Mutational analysis of a nanobody against an LprI family protein

The starting design was a 113-residue nanobody (VHH), modelled against a largely helical face of a lysozyme inhibitor LprI family protein from Verrucomicrobiaceae. Every structure and binding effect described here was computed, not measured.

Target sequence: MSIRPLFFSTLLLAGTIAPSSAQTQQEMNAEAVAAFTKADKELNEVYAKVLDVLDDEAKEKLKRSQRAWVLFRDSEADFRADAEARGGSMWPLVHEGIRASLTQERVKALKQYLIEDKEK

Starting design: EVQLVESGGGVVQPGGSLRLSCVASRITISDHFMAWYRQTPGNQRDWLATITSSGREFYADSVKGRFTVSRDNAKNTVYLQMNSLRPEDTALYYCRDINRLYWGQGTLVTVSS

This is the structural model for those sequences.
């Protein structure tokens, strides 16, 4: 009955000896999540600024647009990542990269509403 | 009409060096993850290296220590410095924009004695 909690400690280390390519993929995926998180933070900041310059009717239209756009972004990333990498180890990296890119494009688009052009 | 154009391939002796370039047009890649792959006849494309938007570098074990990926965002360009080349490095080399799923057309590297 006193046999061997010690084998349990040894087994924990076996998983951490995984080939460096698996570790590398995990780190690349984390970098992609971080890049998306940064873009998403900037989007939320720009969105709040745009809301602050709109009248009430336009605010409600932008809120509705943004909700639809978020659903589009995530669905589009799902579709594109599947087209290139479904079931593969690169899927999470590609997926997060597409989400980041679409978010960066939305930031640029929303920033247009903060630009004043009195000469037009 | 987004294009990635690889260049710098050629014929080199074993132990030699080459520097590949990938120039992007009609898209800005400074915020993108860029990667290099290679393909030999009858095989799938093998991942070699990735450079992140923050400049972190990742390498496949087969090229670590011999290949270096870098970027020059002012030129909208990614590079692959290949040193200590071996005959098994003979392949078509491709640049990829991971964020937009674009591939270049490839540049041929031949390492032969």
């Amino acid at each position: 009955m006193s046999i061997r909690p010690l084998f349990f400690s040894t087994l924990l280390l076996a998983g951490t000896i995984a080939p460096s390519s698996a570790q590398t993929q995990q780190e690349m995926n984390a970098e992609a999540v971080a890049a998306f998180t940064k873009a998403d933070k900037e989007l939320n900041e720009v969105y709040a600024k745009v809301l602050d310059v709109l009248d009430d009717e336009a605010k409600e239209k932008l809120k509705r647009s943004q909700r639809a756009w978020v659903l589009f972004r995530d669905s589009e990333a799902d579709f594109r990542a599947d087209a290139e990498a479904r079931g593969g180890s690169m899927w999470p990296l590609v997926h997060e990269g597409i989400r980041a890119s679409l978010t960066q494009e939305r930031v640029k688009a929303l920033k247009q509403y903060l630009i004043e052009d009195k000469e037009k | 009409e987004v294009q990635l154009v690889e260049s710098g391939g050629g014929v080199v002796q074993p132990g030699g060096s080459l520097r590949l370039s990938c120039v992007a047009s009609r898209i800005t890649i400074s915020d993108h993850f860029m990667a290099w792959y290679r393909q030999t006849p009858g095989n799938q494309r093998d991942w070699l290296a990735t450079i992140t938007s923050s400049g972190r570098e990742f390498y496949a074990d087969s090229v670590k220590g011999r290949f270096t990926v870098s970027r020059d965002n002012a030129k909208n360009t990614v590079y692959l410095q290949m040193n200590s080349l071996r005959p098994e490095d003979t392949a078509l080399y491709y640049c990829r924009d991971i964020n937009r799923l674009y591939w270049g057309q490839g540049t041929l590297v031949t390492v032969s004695s």

Numbering runs sequentially along each chain, without an antibody scheme, and residues belong to the binder unless marked as the target's. CDR2 and framework W47 covered the target from T24 to E31, while F33 in CDR1 bridged from that helix to target L93. CDR3 lay against target L93, V94, G97 and I98, flanked by salt bridges to target E84 and E105. Each step mutated the working design, the best obtained so far, and was judged against it.

1. The first step combined D31->Y in CDR1, S54->P in CDR2 and I98->V in CDR3. D31 had grazed target Q104, S54 had hydrogen-bonded to target E31, and I98 had rested on target L93 and V94. In the prediction, the mutations seemed to diminish affinity. Y31 met target Q104 and V98 kept both partners, but the pose shifted and L101 left target I98. Proline's inability to donate the hydrogen bond may have contributed.

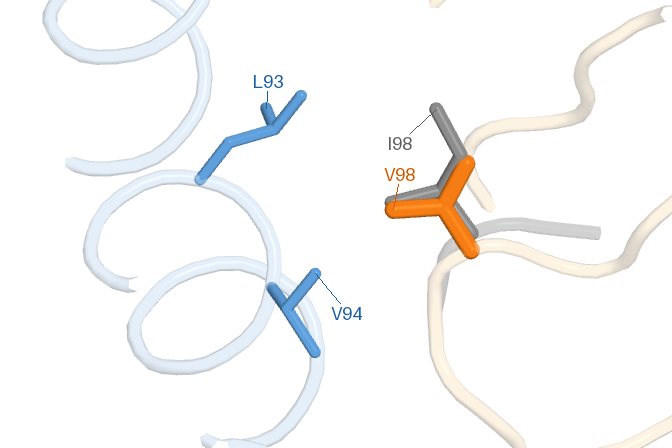
I98->V beside target L93 and V94, with the old side chain gray, the new one orange and target residues blue. Here and below, any dashes link polar atoms that lie close in one sampled model; the text counts only contacts that most of the models share.

2. F58->R replaced a CDR2 ring lying across target T24, E27, M28 and E31, and N99->Q lengthened a CDR3 residue hydrogen-bonded to the backbone of target G97. In silico, the pair lowered affinity sharply. No reliable pose emerged, so neither mutation could be singled out.

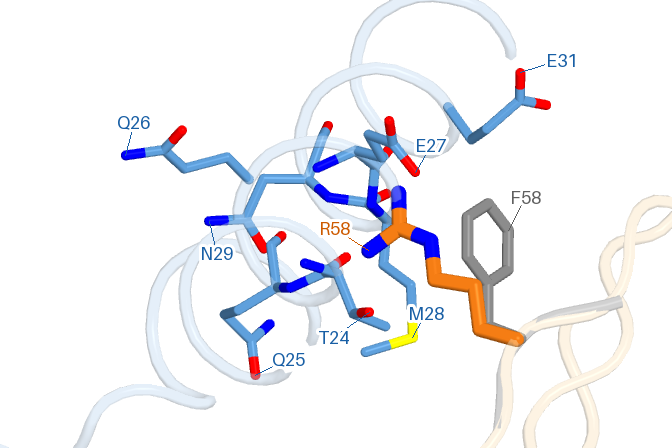
F58->R laid onto the earlier pose, near target T24, E27, M28 and E31.

3. The changes were T52->A in CDR2, where threonine had contacted target E31, and I98->L, over target L93 and V94. The predicted hold on the target was tighter, and both entered the working design. A52 only brushed target E31, as L98 did target L93, while F33 lost target A35 and L101 lost target R80 and I98. These sparser contacts did not explain the gain.

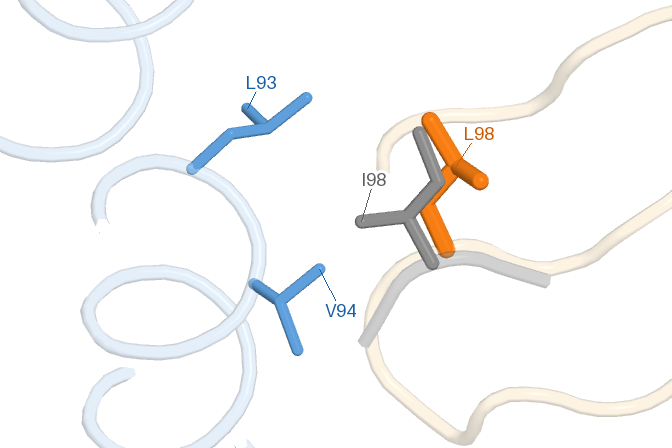
I98->L beside target L93 and V94.

4. Y59->L and L98->P altered residues in light contact with target T24 and L93, respectively. Together they seemed to diminish modelled affinity greatly. L59 still grazed target T24 and P98 skimmed target V94 and I98; W47 gained target M90, but L101 lost target V94. Proline's constrained backbone may have distorted CDR3.

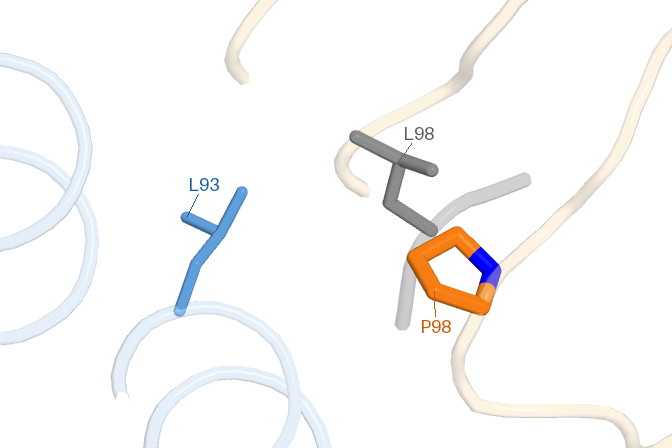
L98->P beside target L93.

5. F33->E put a charge where a ring had met target E31, A32 and L93, and S53->T altered a CDR2 residue grazing target A35. In silico, affinity fell steeply. The binder could not be placed with confidence. A carboxylate would plausibly be unwelcome between a glutamate and hydrophobic side chains, although its effect was not isolated.

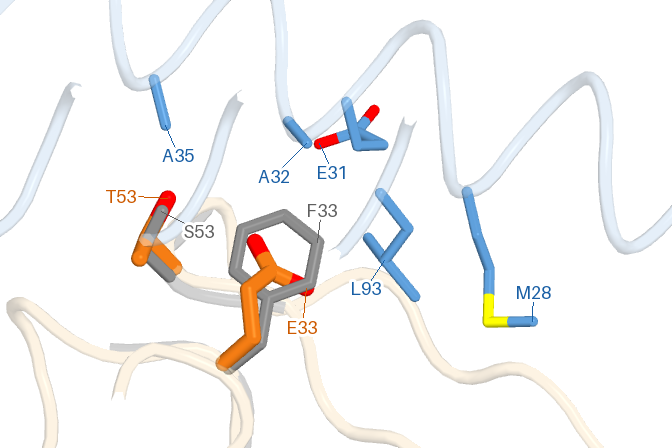
F33->E and S53->T laid onto the earlier pose, near target E31, A32, A35 and L93.

6. I29->V, at a CDR1 position without steady target contact, accompanied the reversions A52->T and L98->I, where the outgoing residues had lightly touched target E31 and L93. The computed hold was looser. T52 and I98 met those partners more fully, but R100 lost its salt bridge to target E105 and L101 left target V94. The result agreed with step 3 without separating the positions.

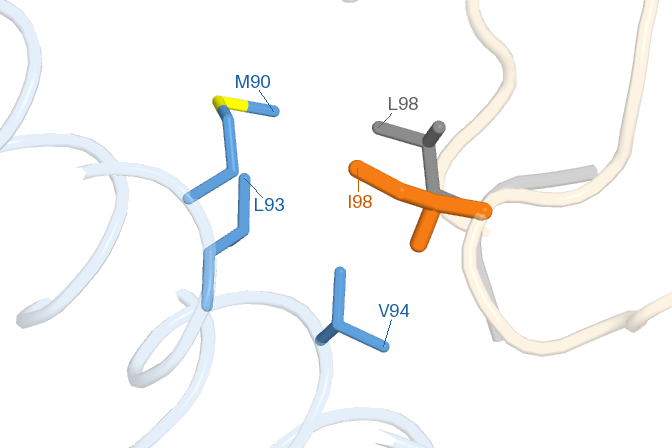
L98->I among target M90, L93 and V94.

7. T50->G removed a CDR2 side chain resting on target M28, and R100->G removed the CDR3 salt bridge to target E105. The pair seemed to enhance predicted affinity and was carried forward. Neither glycine made steady contact, and F33 exchanged target E31 and A32 for target M28. Trimming position 50 may have opened room for the ring to reach methionine, a favorable partner for aromatics.

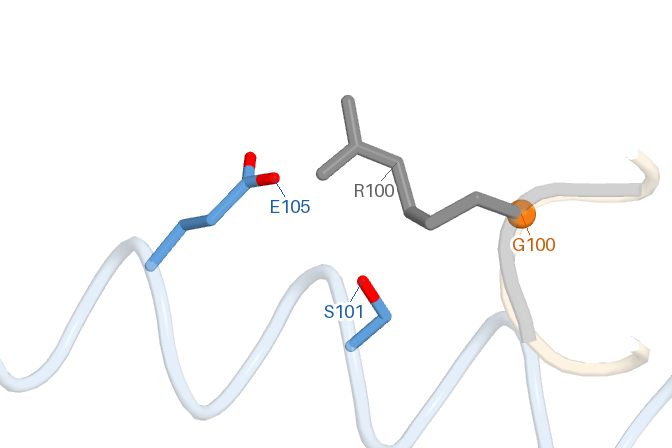
R100->G near target S101 and E105.

8. G50->T restored a side chain where glycine had made no steady contact, and L98->I replaced a leucine now seated on target L93. In silico, these mutations lowered affinity. I98 reached target L93 and V94, and D31 gained target Q104 and a salt bridge to target K108. However, T50 reclaimed target M28 as F33 returned to target E31, and A52 and R56 lost packing against target E31 and E27, respectively. This suggested that T50 and F33 competed for the methionine.

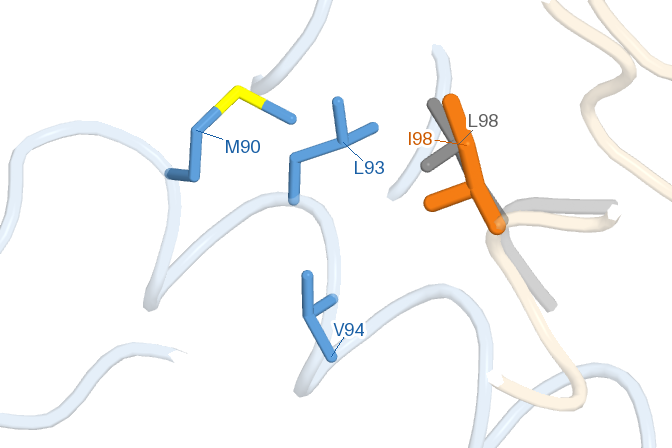
L98->I beside target M90, L93 and V94.

9. The changes were S54->T, Y59->R and N99->P. S54 and N99 had hydrogen-bonded to target E31 and G97, and Y59 had brushed target T24. The predicted hold was far looser, with no dependable pose. Proline cannot reproduce asparagine's hydrogen bond, which offered one possible cause.

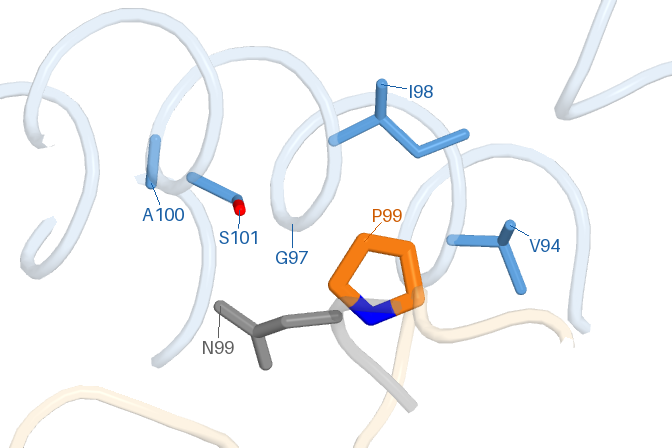
N99->P near target V94, G97 and S101.

10. F33->Y added a hydroxyl to the ring on target M28 and L93, while R96->S and N99->S shortened the CDR3 partners of target E84 and G97. The combination seemed to diminish computed affinity severely. Its placement was uncertain, perhaps because several anchors were disturbed at once.

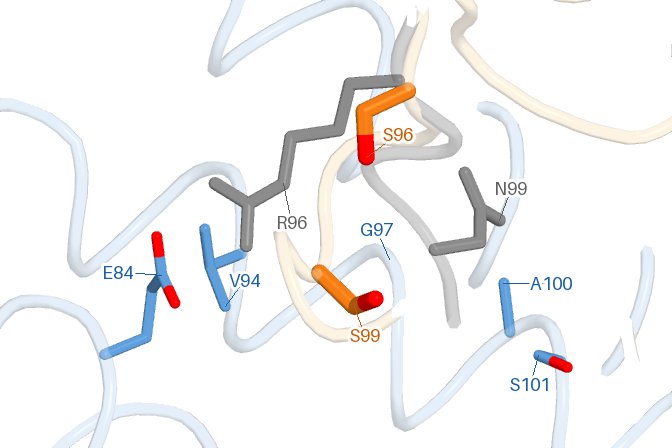
N99->S and R96->S laid onto the earlier pose, near target E84 and G97.

11. S54->N altered a hydrogen-bond donor to target E31, and L101->G removed a CDR3 side chain lying against target R80, E84 and V94. In silico, affinity dropped greatly. N54 kept the hydrogen bond, whereas G101 had no lasting contact, making the lost leucine packing the likelier cause.

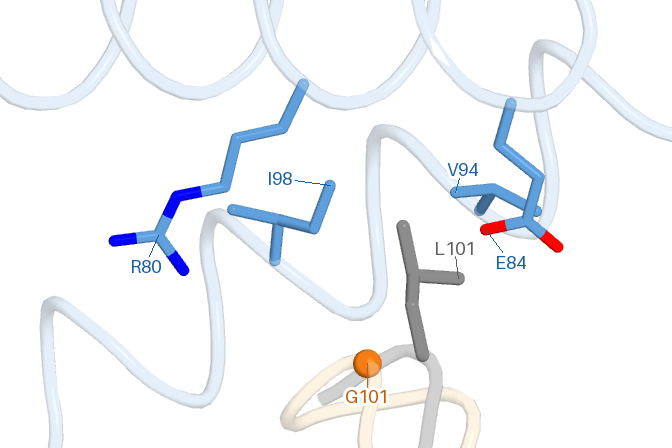
L101->G near target R80, E84, V94 and I98.

12. The changes were R56->Y and L98->F. R56 in CDR2 had lain along target E27 and E31, forming a salt bridge with the former, and L98 had contacted target L93. The expected hold was much looser. No trustworthy pose was found; lost charge pairing and crowding by phenylalanine were both plausible reasons.

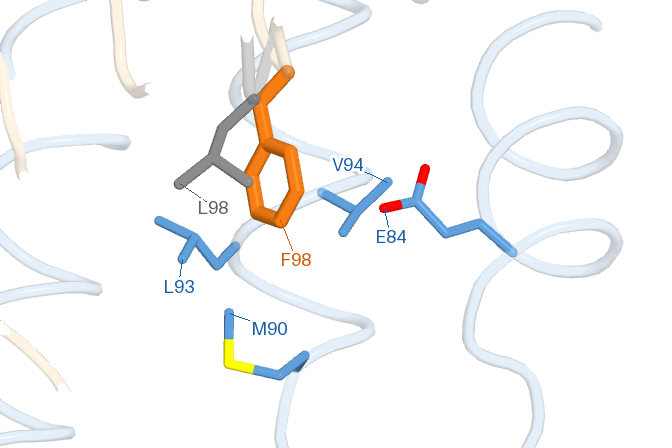
L98->F among target E84, M90, L93 and V94.

13. L98->V shortened the residue on target L93, and N99->H replaced the amide bonded to target G97. The pair seemed to diminish predicted affinity markedly. V98 contacted target L93 and V94, and H99 still lay on target G97 but lacked the backbone hydrogen bond, which probably mattered more than proximity alone.

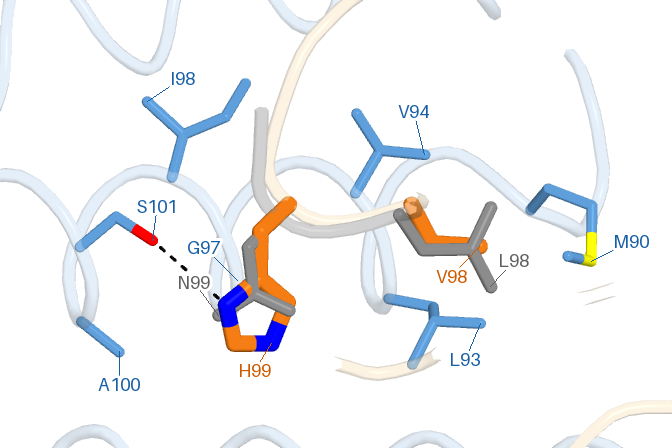
N99->H and L98->V near target L93, V94 and G97.

14. F33->I, S54->Y and R96->A replaced the ring on target M28 and L93, a hydrogen-bond donor to target E31 and the salt-bridge partner of target E84. In silico, they lowered affinity drastically. Without a credible pose, the loss could not be apportioned.

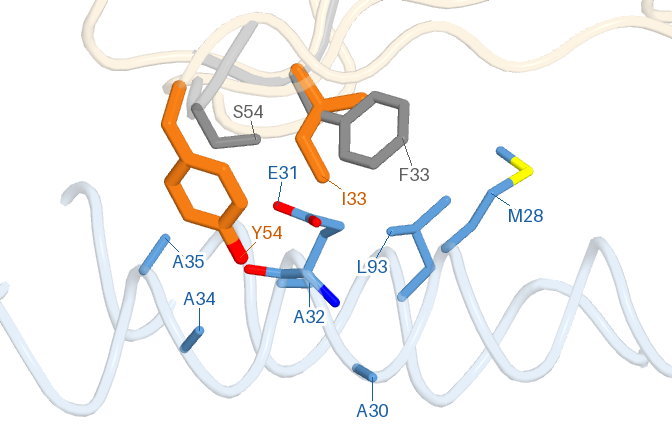
S54->Y and F33->I laid onto the earlier pose, near target M28, E31 and L93.

15. The changes were F58->Y, on the ring spanning target T24, E27, M28 and E31, and R96->Y, at the salt bridge to target E84. The modelled hold was far looser. Y58 kept the same partners and Y96 hydrogen-bonded to target E84, but R56 lost packing against target E27, as did L101 against target V94. Either tyrosine may have unsettled its neighbors.

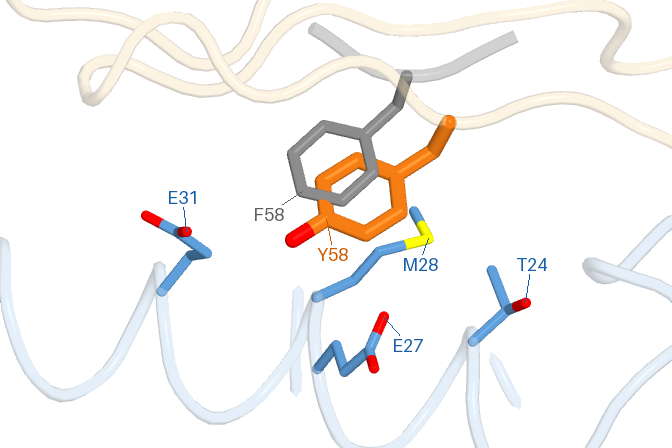
F58->Y against target T24, E27, M28 and E31.

16. E57->T, at a CDR2 position without steady contact, accompanied R96->H and L98->I, where the old residues had met target E84 and L93. These mutations seemed to enhance predicted affinity and joined the working design. H96 exchanged the salt bridge for a hydrogen bond to target E84, I98 covered target L93 and V94, and W47 gained target M90, although L101 lost target V94. A compact polar partner for the glutamate may have helped, as may removing a negative charge near an acidic helix.

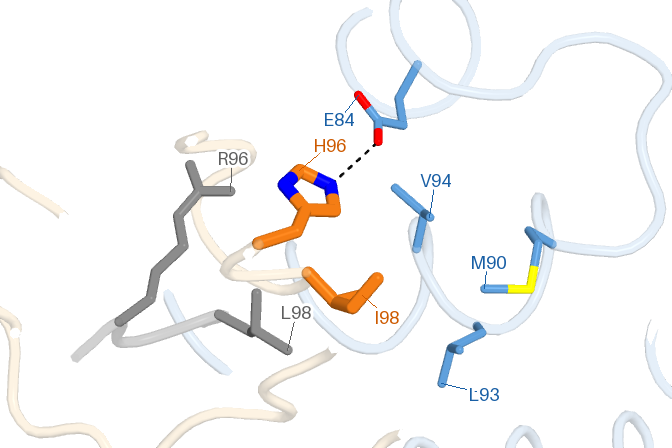
L98->I and R96->H near target E84, M90, L93 and V94.

17. H96->R and N99->D replaced the residues hydrogen-bonded to target E84 and G97. In silico, they lowered affinity steeply. R96 regained its salt bridge, while D99 touched target G97 without bonding to its backbone. Since earlier working designs had tolerated arginine, the likelier cause was aspartate, which resembles asparagine in shape but lacks its donor group.

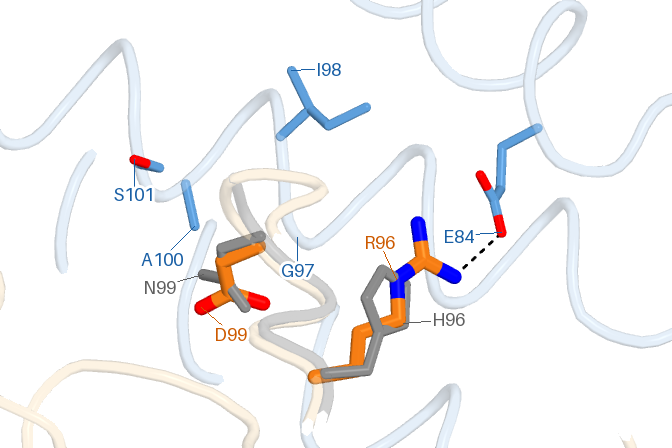
N99->D and H96->R near target E84 and G97.

The best design came from step 16 and was predicted to bind far better than the start, with a confidently modelled interface. It carried T50->G, T52->A, E57->T, R96->H and R100->G, position 98 having returned to isoleucine.

Final design: EVQLVESGGGVVQPGGSLRLSCVASRITISDHFMAWYRQTPGNQRDWLAGIASSGRTFYADSVKGRFTVSRDNAKNTVYLQMNSLRPEDTALYYCHDINGLYWGQGTLVTVSS

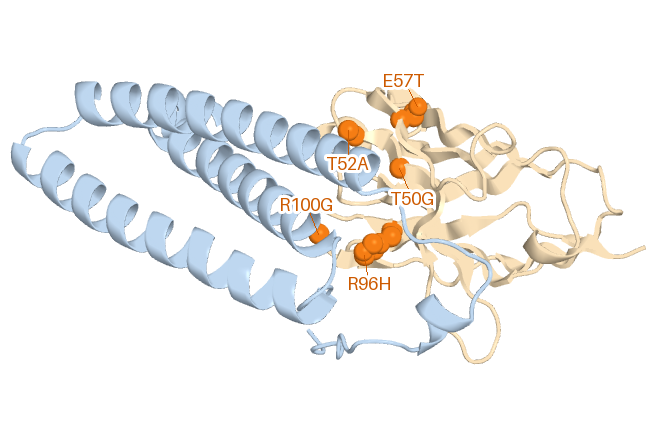
The final complex, with the target pale blue, the binder pale orange and side chains that differ from the start as orange spheres.

Along the target helix from T24 to E31, the predictions favored aromatic packing bordered by polar partners. F33, W47 and F58 surrounded target M28, while S54 hydrogen-bonded to target E31 and R56 paired with target E27 and E31. Small residues at 50 and 52 and glycine at 100 accompanied gains, so more contact was not always better. Framework R45 remained near the like charge of target R4, an untested liability.

In CDR3, the predictions favored histidine or arginine at 96 facing target E84, isoleucine or leucine at 98 on target L93, asparagine at 99 for the backbone of target G97, and leucine at 101 against target R80 and E84. Every variant that replaced F33, F58 or N99 fared far worse, as did those with proline or phenylalanine at 98, serine, alanine or tyrosine at 96, or glycine at 101. The predictions argued against these mutations, although none was tested alone.